The starting design is a 77-residue minibinder modelled against a pentraxin family member from the frog genus Ranoidea.

Target: MELCVLMFLMVILASWAQEDLEGKVFIFPRERSSDHVILKPTITKPLQKVSICLNVYSDLSRTYSPFSLATTEKSPAFIFYSISLNLWSIAVNGILEYIKTDTDSLNWRHICVTWDSDTGVVQFWANGKLYPRKVLSKGSSINGITSIVLGQVHNNLGEIMTSSYSFFGEISDVHMWDVVLTPRDVQKVISGDRYGNVISWKSLVYEMIGEVLLQPKLQCKSGGSVSSVCIPCY

Starting binder: GLTYKQVRDLFVEYYLEGMTPEEIREEILKEIELSDDDDDDDAVDDDGPDSEFESVFDHLSFFFFNNGYDPEDYRRR

Predicted complex (target, then binder):
Amino acid sequence: MELCVLMFLMVILASWAQEDLEGKVFIFPRERSSDHVILKPTITKPLQKVSICLNVYSDLSRTYSPFSLATTEKSPAFIFYSISLNLWSIAVNGILEYIKTDTDSLNWRHICVTWDSDTGVVQFWANGKLYPRKVLSKGSSINGITSIVLGQVHNNLGEIMTSSYSFFGEISDVHMWDVVLTPRDVQKVISGDRYGNVISWKSLVYEMIGEVLLQPKLQCKSGGSVSSVCIPCY
Amino acid sequence: GLTYKQVRDLFVEYYLEGMTPEEIREEILKEIELSDDDDDDDAVDDDGPDSEFESVFDHLSFFFFNNGYDPEDYRRR
């Protein structure tokens, strides 16, 4: 009797593996492929506010999407693209805006994107710099999350698709919140002192598809996006 | 040439009229040609506004035609 209960509990515990990926990166090793990482959020309640941060490192100059989120109501419902070296875009529930940025150099970039349904305000942060804010999709919600993917996009049926916008490079430190980060919060995320409550790199639930690799981070962040000083990564 | 914002706004306008990607491309290119009538250097230099247009147009075409977003969402002011 008690042995059967222990075996049942062990099976339940083994069905969900959460991993601390501190000091690790995902490598997307093929320029045009089906490689992607599926993420499982800890909470799936309707979201009136969203913040998503990640580190990205790529020598691509073509359009790509590092992050796509689909819901039962919209697919993709929250997505952002690097369009070119100085242009990004974000879409929330089917409404698209562009953000002109400084021209990218070949470095790790820390990206944060936030959205607030009450105002429609979108914030786009790159390397701790906030770019001019945009307004879109006021009064909507991100409801019924079905799929979150790194390195690919969703089609309008909610399926992950292989596209010309597939990512090639490295992604790490993916975090997601159900609140809008303050400027101080963004700085704490950059320095590694704040973790997501919807998705956290410190307890990530994920599945690698294709030839994605999980490898040690060899360039360590030092309070910013670019560092010439390596802090030991454990 | 046209800025990325002008390309986006024209694309959305024509998309809401029910035009195909090919028709939209043709109309936007007409707008570019009409706006640049006195300094047109049709040289093989492909790093100019036409190169930026292609990236933005291809992205908009993918976004609106492959993702099936409802035009009614864009008709609101």

The binder lays its third helix across the target's strands and neighboring loops. Binder H59 sits among target Y81, I83, L96 and Y98, with a hydrogen bond to Y98. Binder F62 meets target V153, M161 and Y165, while binder F63 covers target A91, G94 and L96. From the first helix, Y4 rests against target L87, Y98 and K100, and R8 forms a salt bridge with target E97. Binder Y69, D73 and Y74 line the region around target K74, P76 and G94 to L96.

Every structure and binding effect here is computed, not measured. Each mutant carries substitutions in the binder and is compared with the baseline, the best design up to that point.

S55K/Y74V leaves computed binding about level. The new lysine hydrogen-bonds to the backbone of target S61, whereas valine gives up the tyrosine's hydrogen bonds to the backbone of target G94 and L96 and only grazes I95. Gain and loss may cancel, and the starting design remains the baseline.

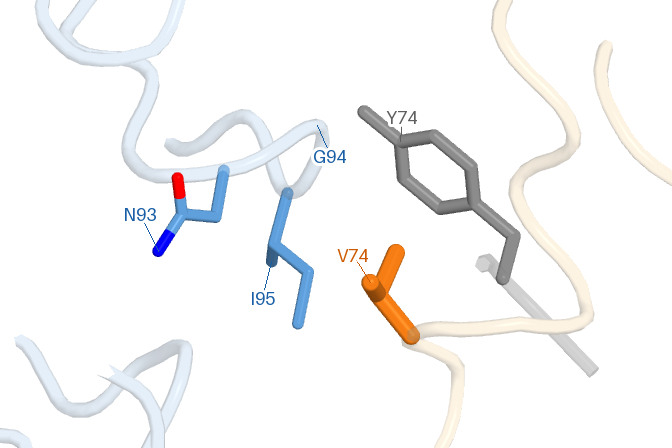
Y74V near target N93, G94 and I95, with the old binder overlaid on the new pose, the old side chain gray, the new one orange and target residues blue. Throughout, dashed lines are the polar contacts of just the one model drawn; the discussion ignores those that don't recur across predictions.

With Y4W/V56F, computed binding goes down. Both positions face target L87 and Y98, and both become bulkier. Crowding is plausible, but the mutant cannot be placed reliably, so its contacts offer no test of that idea.

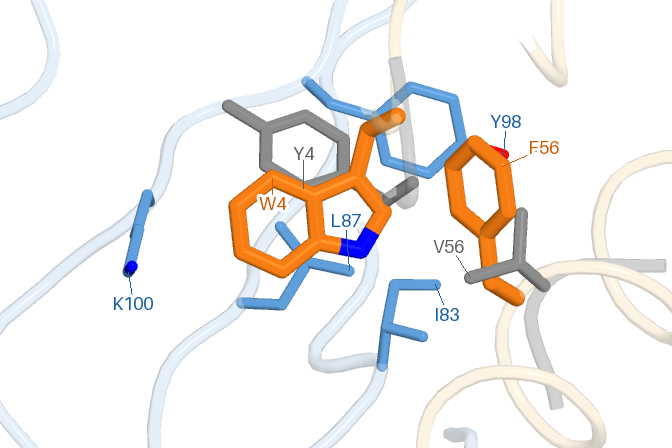
Y4W/V56F with target I83, L87, Y98 and K100.

F63H/Y69H makes little difference to computed binding. Binder H63 stays against target G94 and L96, trading contact with A91 for a hydrogen bond to the G94 backbone. Binder H69 keeps target K74 and G94 but loses P76. Smaller, more polar rings seem tolerable here, though neither is kept.

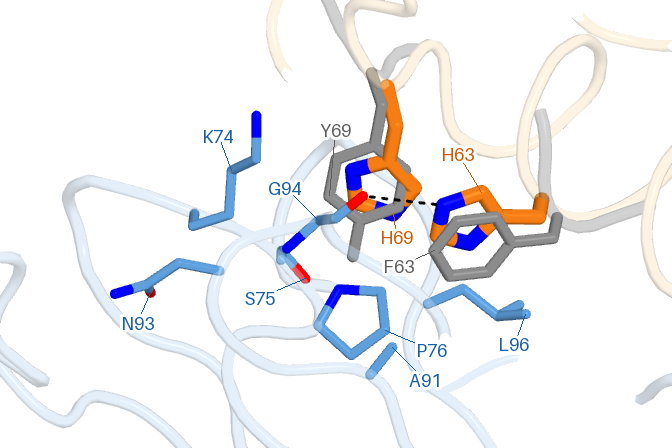
F63H/Y69H among target K74, P76, A91, G94 and L96.

Computed binding also holds steady for Y69F/D73P. Binder position 69 loses its hold on target K74, P76 and G94, and proline removes the salt bridge to target K74. Neither new residue touches the target consistently, which suggests that these contacts are dispensable in this baseline.

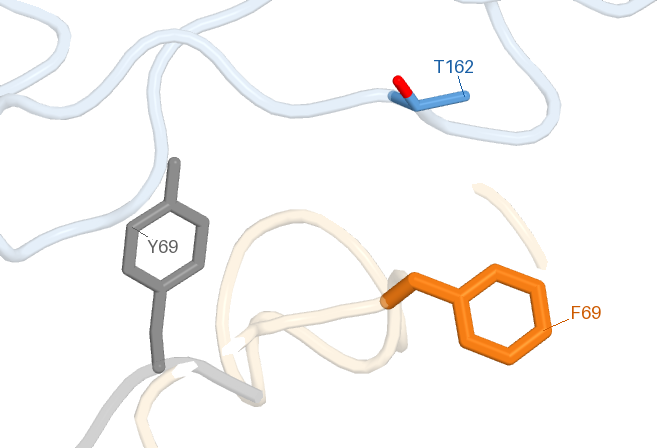
Y69F and target T162, with the old binder overlaid on the new pose.

F63H/Y74W gives essentially unchanged computed binding. The histidine again bonds to the backbone of target G94. Tryptophan keeps a hydrogen bond to that backbone too and lies against target I95 and L96, largely standing in for tyrosine. The baseline stays.

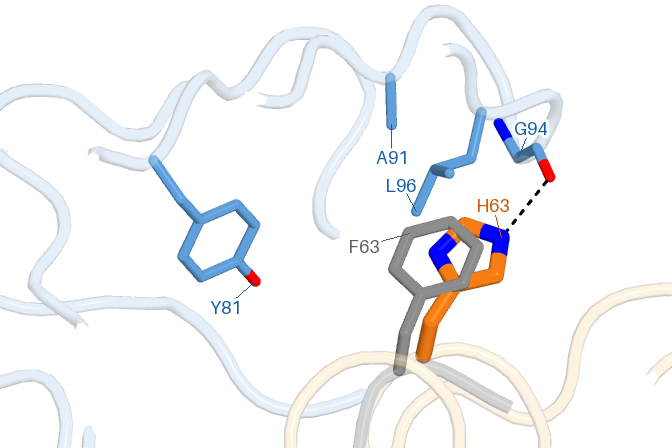
F63H beside target Y81, A91, G94 and L96.

Computed binding goes down with F63R/N66L. Arginine puts a charge where binder F63 covered a mostly nonpolar patch, and leucine replaces an asparagine that only brushed target N156. The charge is the likelier problem, but no trustworthy pose emerges to support that inference.

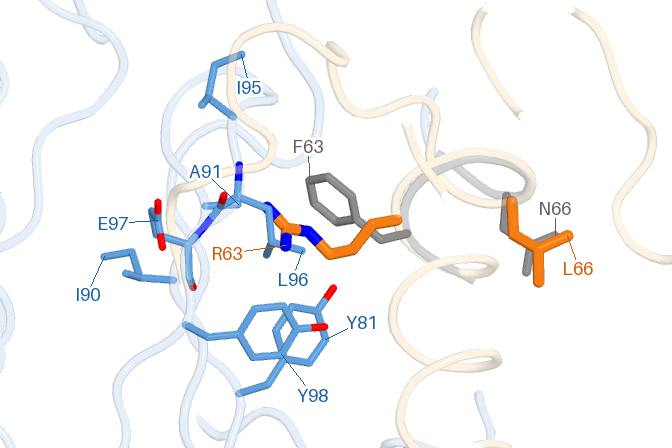
F63R/N66L overlaid on the earlier design's pose, near target Y81, A91, L96 and Y98.

R8W/L60F also sends computed binding down. Tryptophan forfeits the salt bridge to target E97 and finds no lasting replacement. Binder F60 adds target L96 to its contact with Y98, but binder Y69 comes away from target K74 and P76. The missing charge pair may matter, although the bulkier residue at 60 could also disturb the fit.

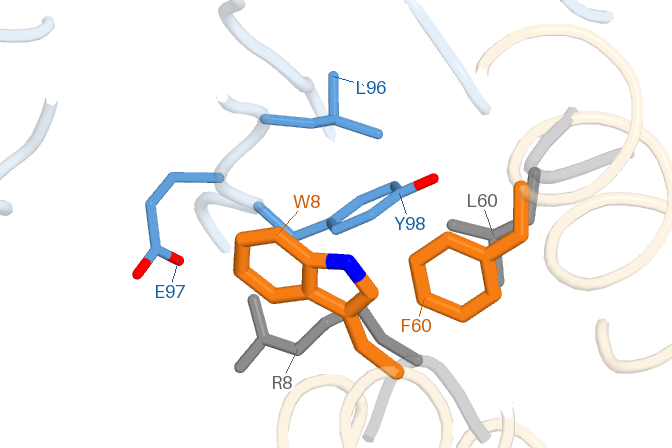
R8W/L60F facing target L96, E97 and Y98.

For F62M/G68Y, computed binding stays roughly where it was. Methionine retains target M161 and Y165 but loses V153, while the new tyrosine leans on target N156. A flexible nonpolar chain may partly replace the ring, or added contacts may mask its cost. Neither substitution carries forward.

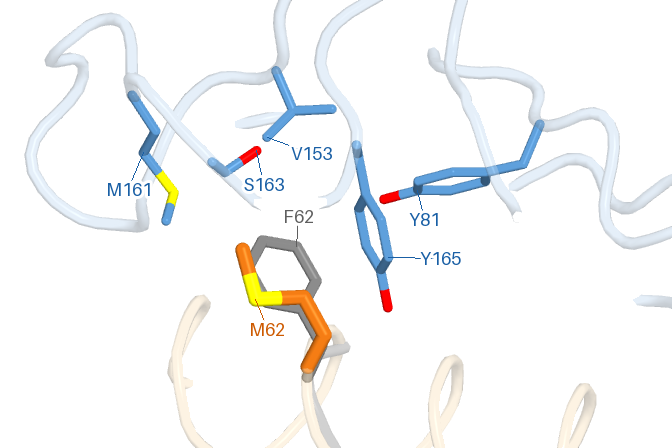
F62M with target Y81, V153, M161 and Y165.

Y4F/N67L makes computed binding go up and becomes the baseline. Binder F4 keeps target L87 and Y98, though it loses K100 in this model. Binder L67 keeps target P76 and reaches N155, and binder R8 gains a hydrogen bond to the backbone of target L96. Both substitutions remove polar groups beside nonpolar surfaces, which may lower the cost of shedding water, but their effects cannot be separated.

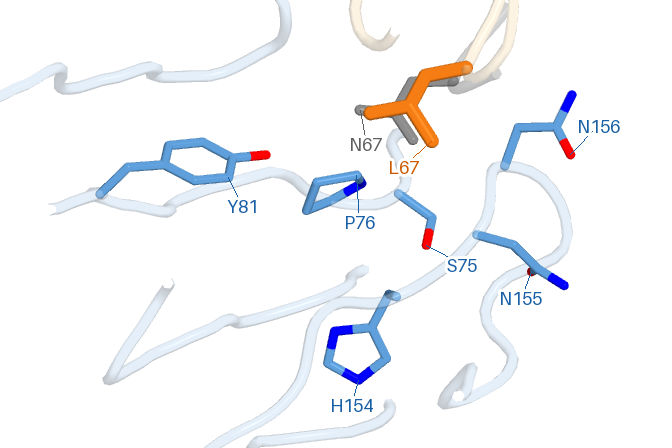
N67L beside target P76, Y81, N155 and N156.

Computed binding goes up again with Y14F/R77Q, and this pair is also kept. Binder position 14 has no persistent target contact before or after. Glutamine at the binder's end settles against target I95, where arginine made no stable contact. A neutral side chain may suit that nonpolar neighbor, though position 14 could act through the binder's own fold.

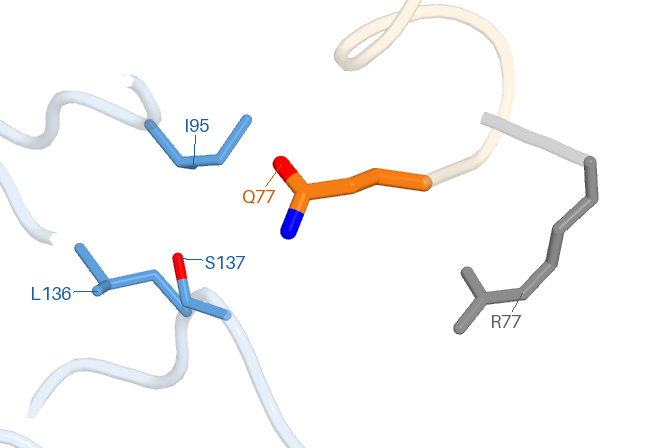
R77Q near target I95, L136 and S137, with the old binder overlaid on the new pose.

With F62Y/L67F, computed binding goes down sharply. In the current baseline, binder F62 touches target V153, M161, T162 and Y165, and binder L67 touches target P76, V153 and M161. Tyrosine keeps only Y165, and the new phenylalanine keeps P76 while adding a backbone hydrogen bond to N156. Both thus abandon V153 and M161, suggesting that this patch needs a close nonpolar fit. Farther away, binder K5 loses a salt bridge to target E97, and binder E52 a hydrogen bond to target S84.

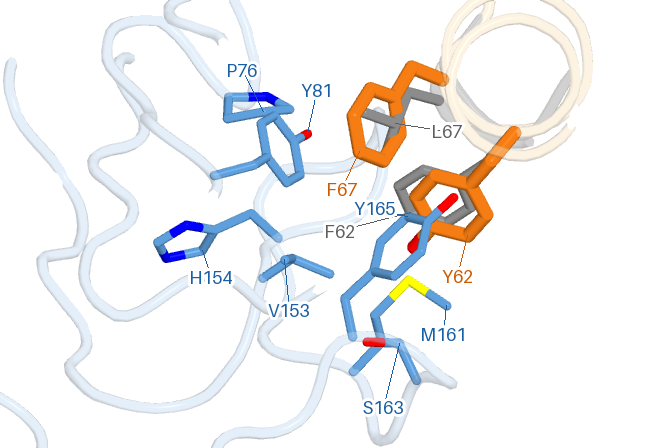
F62Y/L67F around target P76, V153, M161 and Y165.

S55F/H59V takes computed binding far down as well. Binder F55 reaches target S84, but valine at 59 touches only target I83 and Y165. It loses the histidine's contacts with target Y81, L96 and Y98, including the hydrogen bond to Y98. A short, branched side chain probably cannot fill this central site, though F55 may share the blame.

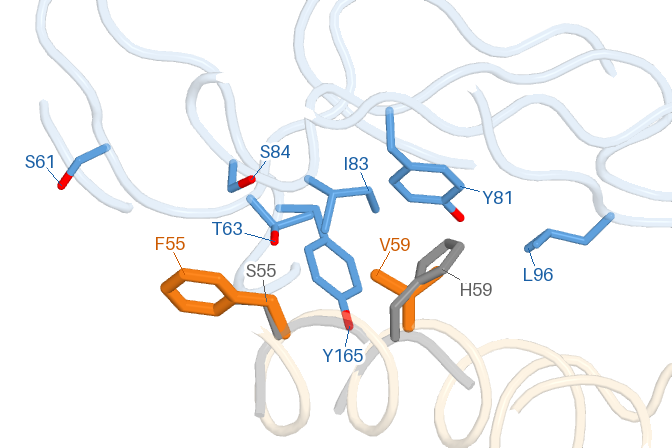
S55F/H59V among target Y81, I83, S84, L96 and Y165.

Computed binding goes down steeply for F62L/Y74V. Leucine meets target Y81 and Y165 but lets go of V153, M161 and T162, and valine again loses the hydrogen bonds to the target backbone. Since Y74V was tolerated in an earlier mutant, suspicion falls on position 62. Methionine there kept target M161, whereas leucine and tyrosine do not.

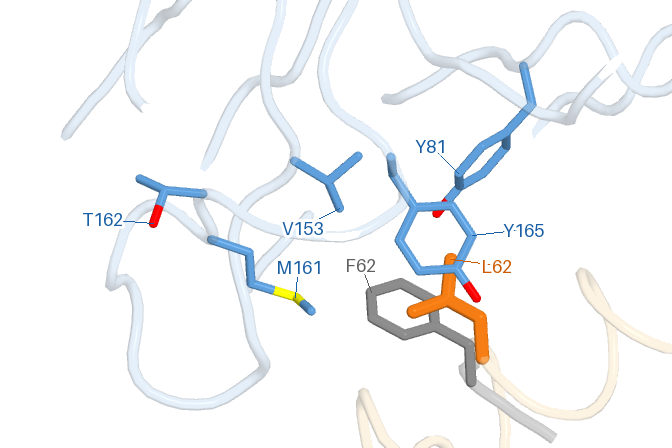
F62L with target Y81, V153, M161, T162 and Y165.

F4E/F63Y brings computed binding down. Glutamate retains target L87 and Y98 and forms a salt bridge with K100, while tyrosine keeps its patch and adds a hydrogen bond to the backbone of target G94. Those gains may not repay the cost of burying polar groups. Elsewhere, binder H59 loses its close fit against target Y98, and the K5 and E52 contacts with target E97 and S84 disappear.

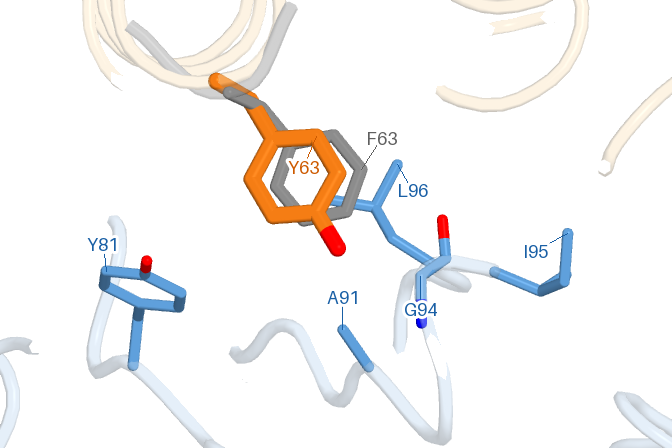
F63Y beside target Y81, A91, G94 and L96.

With S55K/Y69F, computed binding goes up, giving a new baseline. Where serine only skimmed the surface, lysine lies along target I83 and bonds to the backbone of S61, using both its hydrocarbon stem and its charged tip. Binder F69 gives up hydrogen bonds to the backbone of target S75 and P76 but stays against P76 and G94. Each substitution appeared earlier in a neutral pair, so the benefit may depend on its partner or the altered baseline.

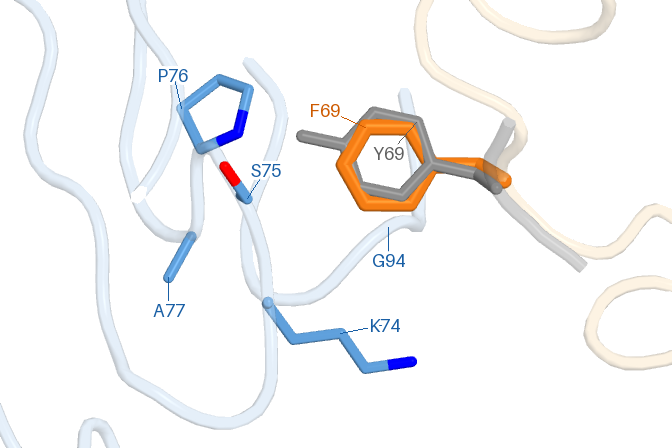
Y69F near target K74, S75, P76 and G94.

D73A/Y74V has no clear effect on computed binding and is not kept. The salt bridge to target K74 and the hydrogen bonds to the backbone of target G94 and L96 all vanish, although valine still touches I95. The binder's fourth helix appears to contribute less than its contacts suggest.

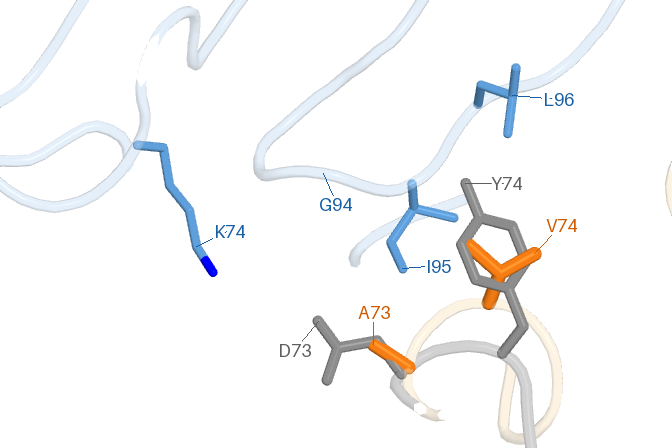
D73A/Y74V next to target K74, G94, I95 and L96.

Computed binding goes down for F63Y/N66R. Tyrosine keeps target A91 and L96 but loses G94, and arginine, like the asparagine before it, scarcely reaches target M161. Binder H59 also loses its backbone hydrogen bond to target Y165. Both mutants containing F63Y fare worse, hinting that the added hydroxyl fits poorly, though neither tests it alone.

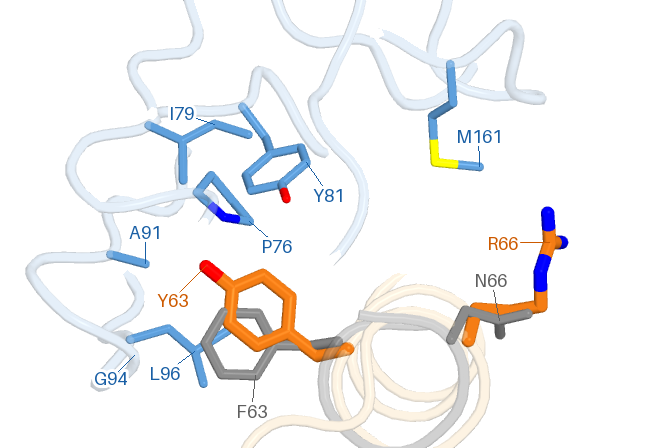
F63Y/N66R with target A91, G94, L96 and M161.

H59N/Y74V sends computed binding down. Asparagine stays beside target I83 and hydrogen-bonds to S89 and Y98, but no longer covers Y81 or L96. Valine loses the tyrosine's hydrogen bonds as before, and binder D73 parts from target K74. This baseline has already tolerated similar losses in the fourth helix, so the missing histidine ring is the likelier cause.

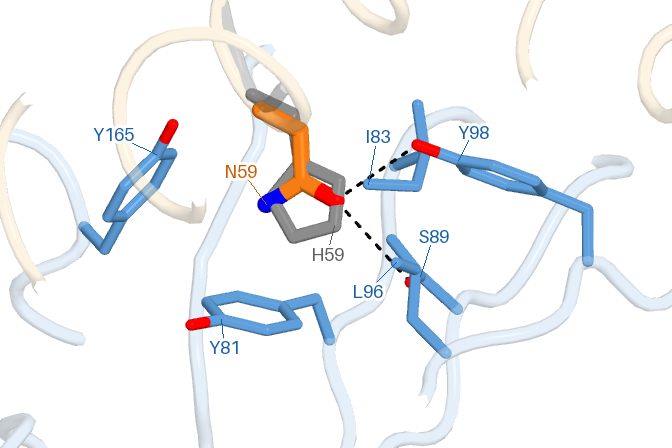
H59N among target Y81, I83, S89, L96 and Y98.

The best design overall is therefore Y4F/Y14F/S55K/N67L/Y69F/R77Q. Its computed binding is far above that of the start, and its interface is predicted with confidence.

Final binder: GLTFKQVRDLFVEFYLEGMTPEEIREEILKEIELSDDDDDDDAVDDDGPDSEFEKVFDHLSFFFFNLGFDPEDYRRQ

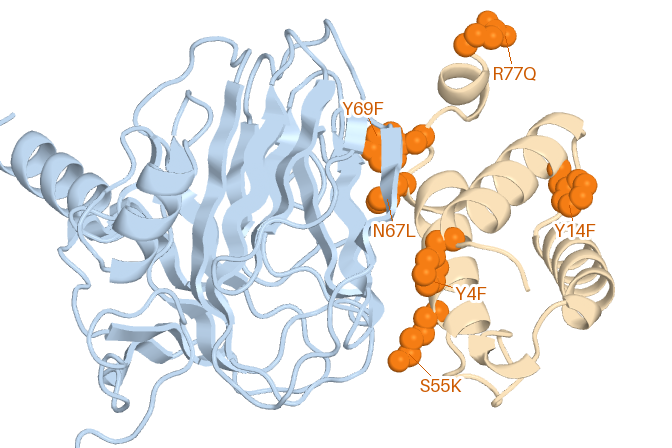
The whole final complex, with the target pale blue, the binder pale orange and side chains that differ from the start as orange spheres.

For this target, the predictions favor a closely fitted, largely nonpolar third helix. Binder position 59 does best with histidine, which both covers target Y81, I83, L96 and Y98 and supplies a hydrogen bond. Phenylalanine at 62 and leucine at 67 suit target V153 and M161. Phenylalanine at 63 suits target A91, G94 and L96, with histidine tolerated.

Around that core, the favored binder has phenylalanine at 4 against target L87 and Y98, arginine at 8 for target E97, lysine at 55 reaching target S61, and phenylalanine at 69 beside target P76. Binder positions 73 and 74 are more forgiving.

With the caution that every substitution was tested in a pair, the predictions argue against shrinking binder 59, placing leucine or tyrosine at 62, placing arginine or tyrosine at 63, removing the charge at 8, or adding bulk or negative charge at 4. In these models, new hydrogen bonds and salt bridges do not reliably make up for a poorer nonpolar fit.